Residue replacements at the interface between a three-helix minibinder and a ParB/Sulfiredoxin domain-containing protein

The site considered here poses a mixed chemical problem. The target, a ParB/Sulfiredoxin domain-containing protein from Fluviispira, offers a few nonpolar side chains, chiefly Ile14, Leu97 and Ile101, set among charged ones. Glu11, Glu12 and Glu98 are acidic, Arg48, Arg61 and Lys94 are basic, and Asn46 and Thr47 form a polar loop between them. A binder must cover the nonpolar patches while placing its own charges near the right partners. Both the structures and the outcomes described below are computed, the outcomes being predictions that rest on scoring modelled interfaces, and nothing here has been measured.

Target sequence: MNISLELIEIEEIIPHEDTDSLAIDILLSKIKSDGYWSNPIAIDKNTRIIMDGHHRVEVARKMGIRRIPCYLLSYEDNYISVVNWKTNDIFEVKKILETAITGNKLPVKTTRHIITIPLYYVKIDLNILSK

The binder is a minibinder of 77 residues.

Starting design: QKEFSLSFSKEDAKAFLSEMEEKFEKKGGKPKKAYRILKALLLILNLKNFTFDPKNFAKLFKAFLKAYKKDEEEESQ

The predicted pose of the binder on its target:
């Protein structure tokens, strides 16, 4: 099982959930203060649909970041399952795929991706991500 | 006067989308949102418990075409 970490062009990345503007502003201030990106997002390797990191993507857009550090995962793998954030009931991947295709985003905090393999932090200078 | 009924099967959809996928991959160039939407369509068709609904597929395919047209407009500017 090979999990790759890559810099992915922000324009390829496809969201499926709305974001909270206050949370974006707070996160933006933190990343600017840090000067580095230490929490890669998780996306599906083929579709580029976000599994984890919707707010970080919006922060990257505001900062003019061109490429985002991403763990490339697969919905077809055994280590990923999705639940409803509030009820913990199984959330169907088909619905995530459909909402990403149409752009009719789900409300904030609707899905929670459970990823049972470790995804480590890396520190990447923001200047590298802007180029 | 009988209405002609044509069915668009799941296999027809897969074949068509796979041909388009091949064309995208041969072109190269800048990453395109339409390509990733196409990959999502292919993934949906391969889900184990997926029941093919031509009307729903047409709706999703229209979203793909919209992204494709937008990508072409941006490329020409």
């Amino acid at each position: 099982m090979n999990i790759s970490l890559e810099l992915i062009e922000i324009e390829e990345i496809i969201p499926h959930e709305d974001t909270d503007s206050l949370a974006i502003d707070i996160l933006l201030s933190k990343i600017k203060s840090d000067g580095y990106w230490s929490n890669p997002i998780a996306i599906d390797k083929n579709t580029r649909i976000i599994m984890d990191g919707h707010h970080r993507v919006e922060v990257a857009r505001k900062m003019g970041i061109r490429r985002i550090p991403c763990y490339l995962l697969s919905y077809e793998d055994n280590y990923i399952s999705v639940v409803n954030w509030k009820t913990n009931d199984i959330f169907e991947v088909k619905k995530i795929l459909e909402t990403a295709i149409t752009g009719n985003k789900l409300p904030v905090k609707t899905t929670r991706h459970i990823i049972t393999i470790p995804l480590y932090y890396v520190k990447i200078d923001l200047n590298i991500l802007s180029k | 006067q009988k209405e002609f009924s044509l069915s668009f099967s799941k296999e027809d959809a897969k074949a068509f989308l796979s041909e388009m996928e091949e064309k995208f991959e041969k072109k190269g160039g800048k990453p395109k949102k339409a390509y990733r939407i196409l990959k999502a369509l292919l993934l949906i068709l391969n889900l184990k418990n997926f029941t093919f609904d031509p009307k729903n597929f047409a709706k999703l395919f229209k979203a793909f075409l919209k992204a494709y047209k937008k990508d072409e407009e941006e490329e020409s500017q």

In the starting model, helix 2 of the binder carries most of the interface. Its Arg36 forms a salt bridge with target Glu12 but also lies close to the like charge of target Arg48. Binder Ile37, Ala40 and Leu41 cover target Ile101, Lys39 rests on Asn46 and Thr47, and Leu43 and Ile44 reach Leu97. Helix 3 adds Asn56, hydrogen-bonded to target Glu98, with Leu60 and Ala63 against Ile101. Lys30 and Lys33, near the start of helix 2, sit close to the target's Glu11 in later models.

The first variant combines P31G in the loop before helix 2 with I37V and L41I on the helix itself. It is strongly disfavored by the calculation, and the starting design is retained. Pro31 rests on target Glu12, a contact that glycine does not keep. Val37 still meets Ile101, but Ile41 only grazes it where Leu41 sat firmly, and Leu60 loses Glu98. Weaker nonpolar cover over Ile101 may contribute, although the three replacements cannot be separated.

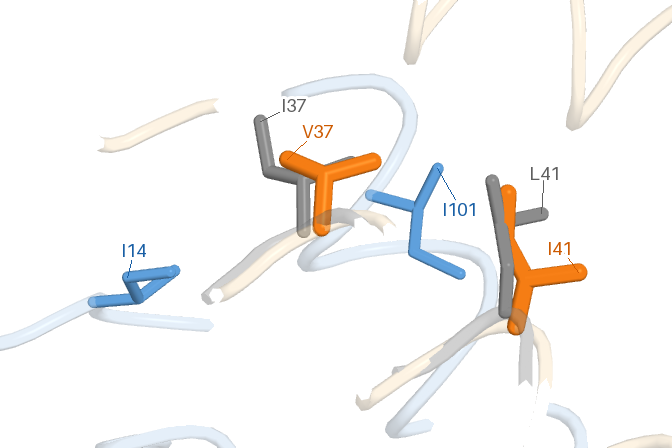
Close-up of I37V and L41I near target Ile14 and Ile101, with the old side chains gray, the new ones orange and the target's residues blue. Here and below, any dashes link polar atoms that lie close in one sampled model; only those that persist from model to model count as bonds in the text.

The next variant carries a single replacement, R36Y, in helix 2. It is favored by the calculation and becomes the best design so far. Arg36 pairs with target Glu12, hydrogen-bonds to the backbone of Asn46 and lies along Thr47 and Arg48. Tyr36 gives up the salt bridge but keeps a hydrogen bond to Glu12 and its contact with Thr47 and Arg48. The likely gain is that a neutral ring removes the repulsion between two positive charges.

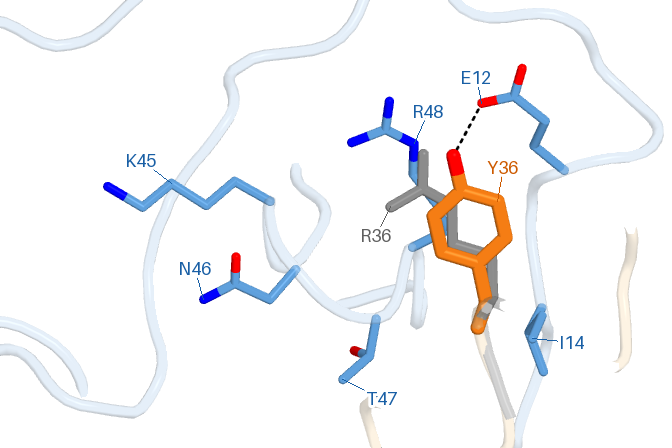
Close-up of R36Y with target Glu12, Ile14, Lys45, Asn46, Thr47 and Arg48.

On this Tyr36 background, a variant brings together I37M, K39T and A40W in helix 2 and A63N in helix 3. It is predicted to destabilize the complex by a large margin, and none of the four is kept. The replaced residues cover Ile101, Asn46, Thr47 and Thr102 of the target. The model of the variant is too uncertain for its new contacts to be read. One plausible difficulty is size, since tryptophan is far larger than the alanine it replaces against Thr47 and Ile101.

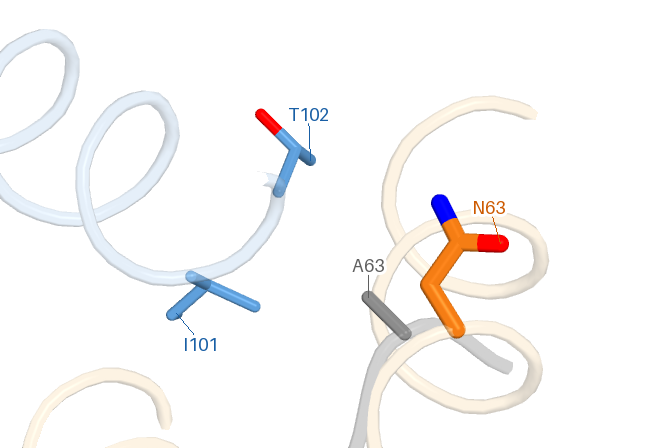
Close-up of A63N near target Ile101 and Thr102, with the variant laid onto the earlier design's pose.

The following variant joins A34G and I37K in helix 2 with F50Y in a loop and K69E in helix 3. The calculation favors it, and all four replacements are carried forward in the best design so far. Ile37 makes only nonpolar contact with target Ile101, whereas Lys37 keeps that contact and adds a hydrogen bond to the residue's backbone. Tyr50 stays against Lys94 as Phe50 did, and positions 34 and 69 touch nothing on the target before or after. The added polar contact at 37 is a reasonable explanation, but no variant isolates it.

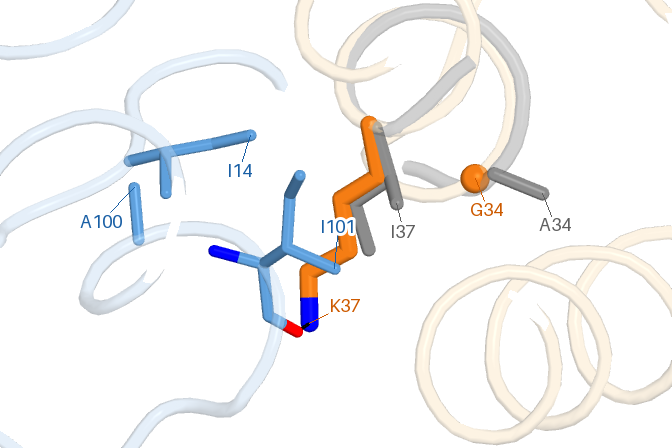
Close-up of I37K and A34G with target Ile14, Ala100 and Ile101.

Another variant groups K30F in the loop, Y36R in helix 2 and E69K in helix 3. It is disfavored by the calculation, and the best design so far stands. Lys30 forms a salt bridge with target Glu11, while Phe30 lies instead on Glu12, Asn46 and Arg48. Tyr36, which hydrogen-bonds to both Glu12 and Arg48 in this design, gives way to an arginine that bonds to the backbone of Glu11 and leaves Thr47 and Arg48. Lys37 gains a hydrogen bond to the backbone of Ala100, but Lys33 leaves Ile14 and Ala40 leaves Thr47. Losing the charge pair at position 30 may account for part of the result; position 69 has no contact in either state.

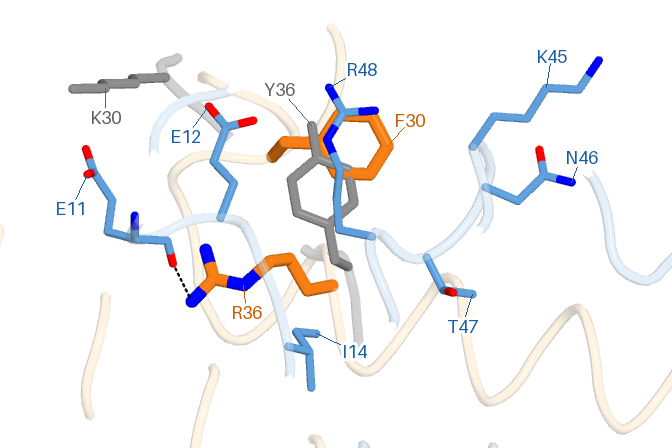
Close-up of Y36R and K30F with target Glu11, Glu12, Ile14, Lys45, Asn46, Thr47 and Arg48.

Position 36 is then tested alone with Y36F. The calculation finds essentially no change, and Tyr36 is kept. Phe36 loses the hydrogen bonds to target Glu12 and Arg48 yet still lies against Glu12, Thr47 and Arg48. This suggests that the aromatic ring matters more here than the hydroxyl group.

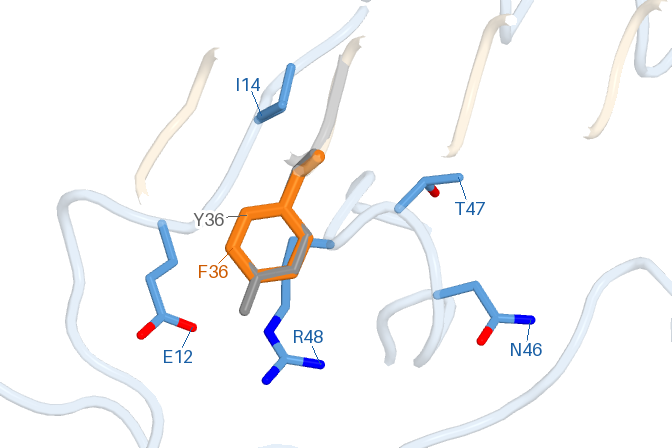
Close-up of Y36F with target Glu12, Ile14, Asn46, Thr47 and Arg48.

A further variant contains K33W and K37W in helix 2 and N56P in helix 3. It is predicted to destabilize the complex severely, and the best design so far is unchanged. Lys33 contacts target Glu11 and Ile14, Lys37 holds Ile101 and its backbone, and Asn56 hydrogen-bonds to Glu98. No reliable arrangement emerges for the replacements. Proline, however, cannot supply the side-chain hydrogen bond of asparagine and tends to disrupt helices, which may be part of the cause.

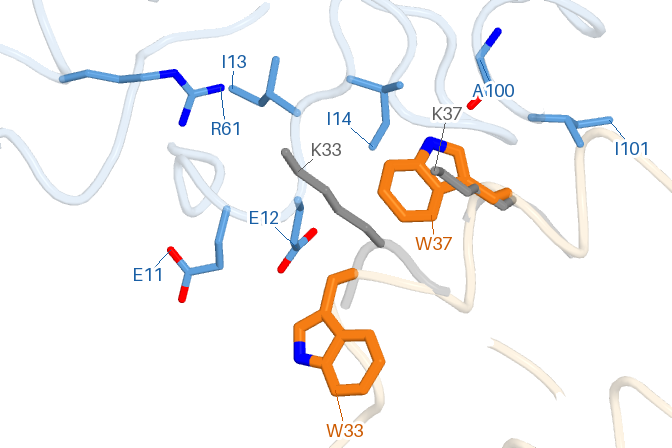
Close-up of K37W and K33W with target Glu11, Glu12, Ile13, Ile14, Arg61, Ala100 and Ile101.

P31H, K39N, A40Y and I44V are next combined in one variant. The calculation disfavors it by a wide margin, and none is retained. Pro31 makes only marginal contact with target Glu12 in this design, but Lys39 covers Asn46 and Thr47, Ala40 fits against Thr47 and Ile101, and Ile44 lies on Leu97 and Glu98. The variant's own contacts cannot be assigned with confidence. Tyrosine at position 40 again puts a bulky ring in an alanine's place, which may be hard to accommodate.

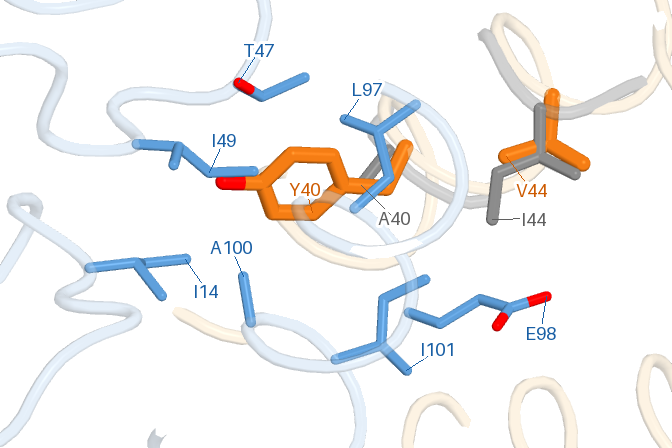
Close-up of A40Y and I44V with target Ile14, Thr47, Ile49, Leu97, Glu98, Ala100 and Ile101, with the variant laid onto the earlier design's pose.

The loop after helix 2 is examined with L47I alone. It leaves the prediction about where it was, and Leu47 is kept. Both side chains rest on target Lys94. They are equally large and equally nonpolar, which fits the flat result.

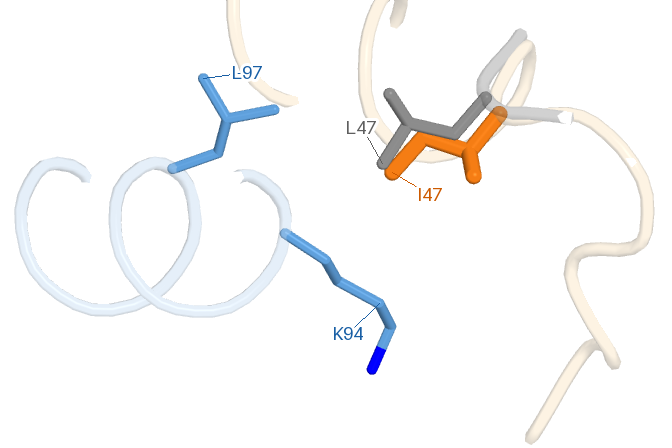
Close-up of L47I with target Lys94 and Leu97.

The same L47I returns in a variant with K39V and L43W in helix 2 and F64Y in helix 3. This combination is predicted to destabilize the complex strongly, and the best design so far remains in place. Val39 keeps target Asn46 but loses Thr47, and Trp43 keeps Glu76 and Leu97 but loses Tyr75. Tyr64 gains a hydrogen bond to the backbone of Ile101, and Tyr36 gains Asn46, while Lys33 loses Ile14 and Ala63 loses Thr102. Since L47I is neutral alone, the shorter side chain at 39 or the bulkier one at 43 is a likelier source of the loss, though neither is isolated.

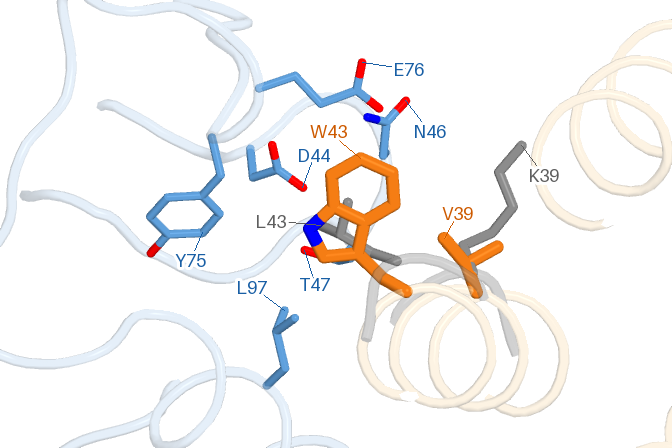
Close-up of L43W and K39V with target Asp44, Asn46, Thr47, Tyr75, Glu76 and Leu97.

Position 43 is changed again in a variant with L6E in an early loop, L43M in helix 2 and A67V in helix 3. It is favored by the calculation, and all three replacements enter the best design so far. Leu43 lies on target Tyr75, Glu76 and Leu97; Met43 keeps all three and adds Thr47. Lys37 also gains a hydrogen bond to the backbone of Ala100. Methionine's flexible, nonpolar chain may suit this uneven surface, but positions 6 and 67, which have no target contact, could also matter in ways the contacts do not show.

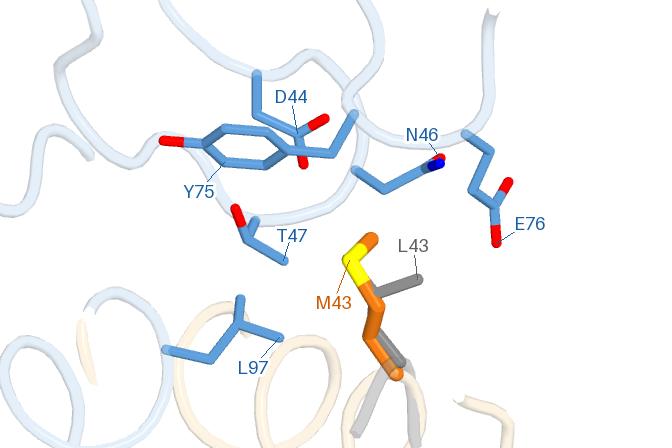
Close-up of L43M with target Asp44, Asn46, Thr47, Tyr75, Glu76 and Leu97.

In helix 3, F64L is tried alone. The calculation registers no real difference, and Phe64 is kept. Either side chain makes only slight contact with target Ile101, so the position probably has little influence on the interface.

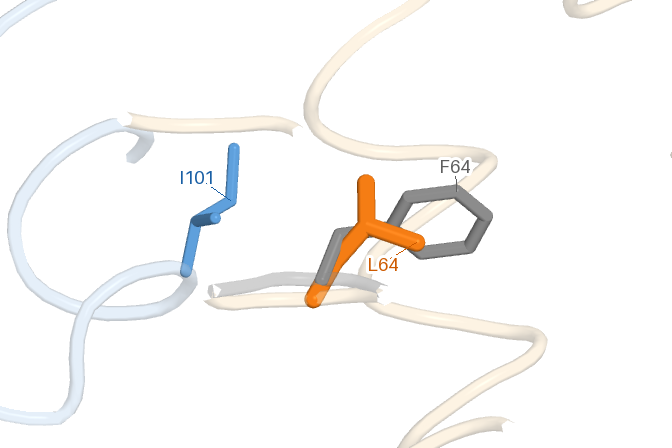
Close-up of F64L with target Ile101.

A variant then unites Y36W and I44L in helix 2, L47Y in the loop and L60G in helix 3. It is disfavored by the calculation and is not carried forward. Several contacts grow: Trp36 reaches target Ile14 and Asn46, Leu44 adds Lys94, Tyr47 adds Val93, and the backbone of binder Asn49 hydrogen-bonds to Lys94. Others shrink, as Trp36 drops the bond to Arg48, Lys33 leaves Glu11, Lys37 leaves Ile101 and Met43 leaves Tyr75. Gly60 loses Glu98 and hardly reaches Ile101, and this missing nonpolar side chain may outweigh the gains.

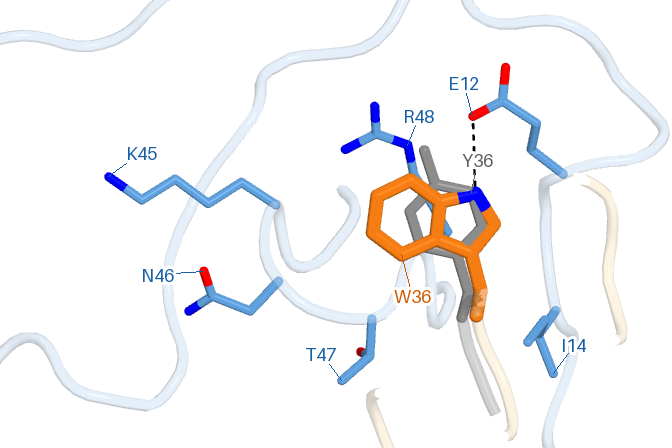
Close-up of Y36W with target Glu12, Ile14, Lys45, Asn46, Thr47 and Arg48.

K33Y, Y36L and L41V in helix 2 are joined with A63I in helix 3. The resulting variant is predicted to destabilize the complex by a large margin, so the best design so far persists. Tyr33 hydrogen-bonds to the backbone of target Glu11 and still meets Ile14. Leu36 touches Ile14, Thr47 and Arg48 but abandons Glu12. Val41 and Ile63 keep their predecessors' contacts, yet Ala40 loses Thr47, and Met43 loses both Thr47 and Glu76. The absence of an aromatic ring at position 36 may contribute, although the contacts alone hardly explain so large a drop.

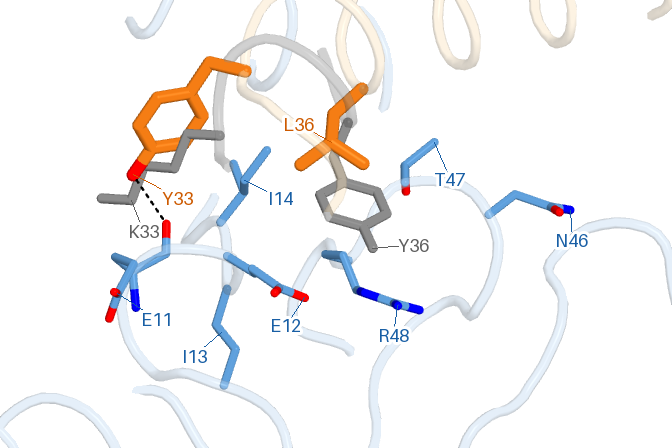
Close-up of Y36L and K33Y with target Glu11, Glu12, Ile13, Ile14, Asn46, Thr47 and Arg48.

Another variant assembles K30Q and Y50G in the loops with L60M and A63L in helix 3. It is heavily disfavored by the calculation, and no replacement is adopted. Gln30 loses the salt bridge with target Glu11, and Gly50 no longer reaches Lys94. Met60 adds Thr102 to its contacts, but Leu63 loses Ile101, and Lys33 comes away from Glu11 and Ile14. The loss of a charge pair at one loop and of a ring at the other is a plausible joint cause.

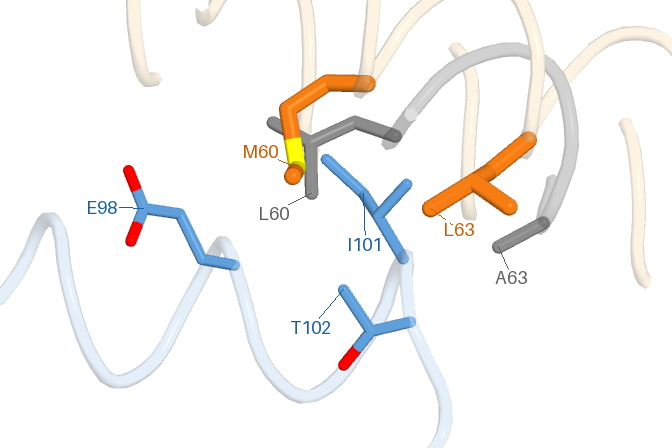
Close-up of L60M and A63L with target Glu98, Ile101 and Thr102.

K33E, K39E and L41Q in helix 2 accompany A63P in helix 3 in the variant that follows. It is predicted to be strongly destabilizing, and the best design so far is left as it is. Lys33 lies on target Glu11 and Ile14, Lys39 on Asn46 and Thr47, and Leu41 and Ala63 on Ile101. The modelled pose is not dependable enough to show what replaces these contacts. A negative charge at 33 would probably be repelled by neighboring Glu11, though nearby Arg61 could offset this.

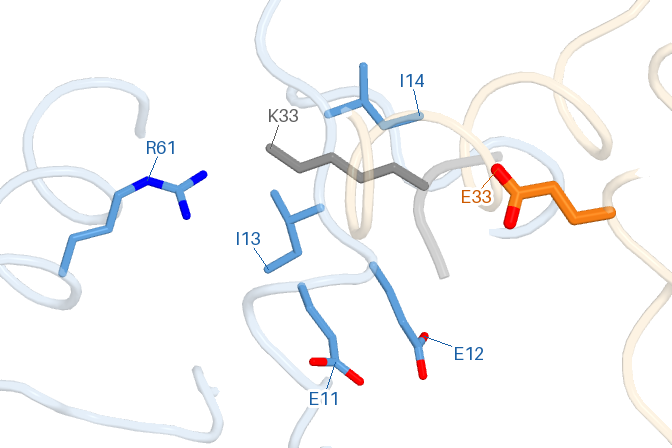
Close-up of K33E with target Glu11, Glu12, Ile13, Ile14 and Arg61, with the variant laid onto the earlier design's pose.

Four replacements in helix 2, Y36D, K37W, A40Y and L41Q, make up another variant. The calculation disfavors it by a large margin, and all four are dropped. They affect the ring beside target Glu12 and Arg48, the lysine bonded to the backbone of Ala100 and Ile101, and two nonpolar contacts with Ile101. The new contacts remain unresolved. Aspartate at 36 would put a negative charge near that of Glu12, one likely source of strain among several.

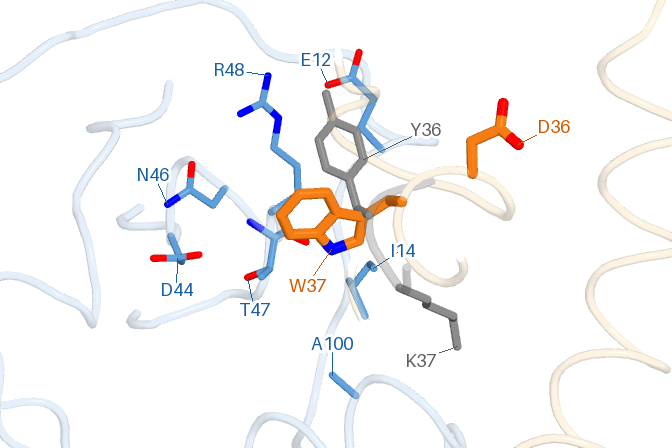
Close-up of Y36D and K37W with target Glu12, Ile14, Asp44, Asn46, Thr47, Arg48 and Ala100, with the variant laid onto the earlier design's pose.

A variant with D12E in helix 1 and Y36R and K37I in helix 2 restores the starting residues at positions 36 and 37. It is disfavored by the calculation, and the best design so far is retained. Arg36 still lies on target Glu12, Thr47 and Arg48, but its hydrogen bond now goes to the backbone of Glu12. Ile37 keeps Ile101 while losing the hydrogen bonds to the backbone of Ala100 and Ile101. Lys33 also leaves Glu11, and Ala40 leaves Thr47. Fewer polar contacts at 37 and a positive charge returned beside Arg48 may both weigh against it; position 12 has no target contact.

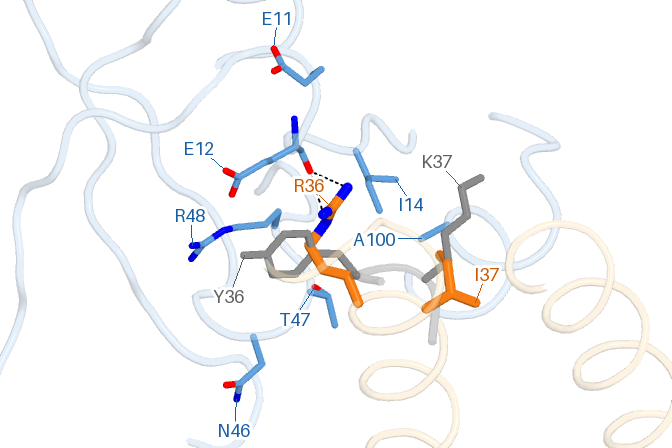
Close-up of Y36R and K37I with target Glu11, Glu12, Ile14, Asn46, Thr47, Arg48 and Ala100.

The best design overall is therefore the variant that introduced L6E, L43M and A67V, built on R36Y and on A34G, I37K, F50Y and K69E. It is predicted to be far better than the starting design, and its modelled interface is confident.

Final design: QKEFSESFSKEDAKAFLSEMEEKFEKKGGKPKKGYYKLKALLMILNLKNYTFDPKNFAKLFKAFLKVYEKDEEEESQ

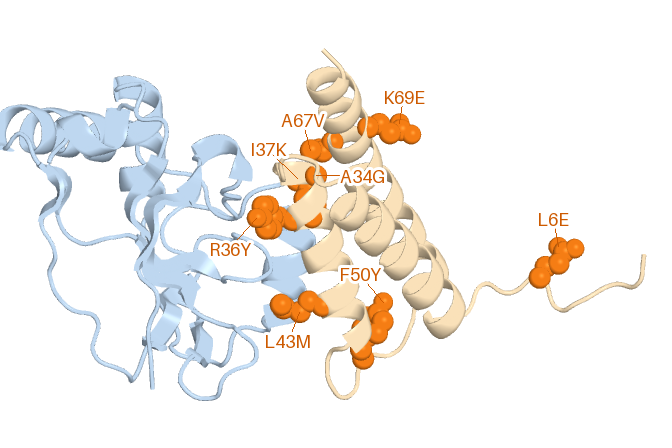
The whole final complex, with the target pale blue, the binder pale orange and the side chains that differ from the start shown as orange spheres.

Taken together, the predictions favor a binder whose helix 2 alternates nonpolar and polar contacts to match the target. The clearest lesson is at position 36, beside target Glu12, Thr47 and Arg48. A neutral aromatic residue is preferred there, tyrosine improves on arginine when changed alone, and phenylalanine serves about as well. Tryptophan, leucine and aspartate appear only in disfavored combinations.

At position 37, lysine is the favored choice because it can cover Ile101 and hydrogen-bond to the nearby backbone, though its benefit is never isolated. Methionine at 43 suits the surface around Tyr75, Glu76 and Leu97, with the same reservation. Lysines at 30, 33 and 39 are best left in place, the first two near acidic Glu11 and the third over Asn46 and Thr47, since every variant that replaces one of them is disfavored.

Around Ile101, the predictions favor leucine at 41 and 60 and small alanine at 40 and 63; large rings at 40 and polar glutamine at 41 occur only in strongly disfavored sets. Isoleucine at 44 against Leu97 and Glu98, an aromatic residue at 50 against Lys94, and asparagine at 56 for Glu98 also merit keeping, though each was altered only alongside other positions. Leucine and isoleucine are interchangeable at 47, as are phenylalanine and leucine at 64. What to avoid, on this evidence, is a positive charge facing Arg48, lost charge pairing near Glu11, and bulk where alanine fits closely.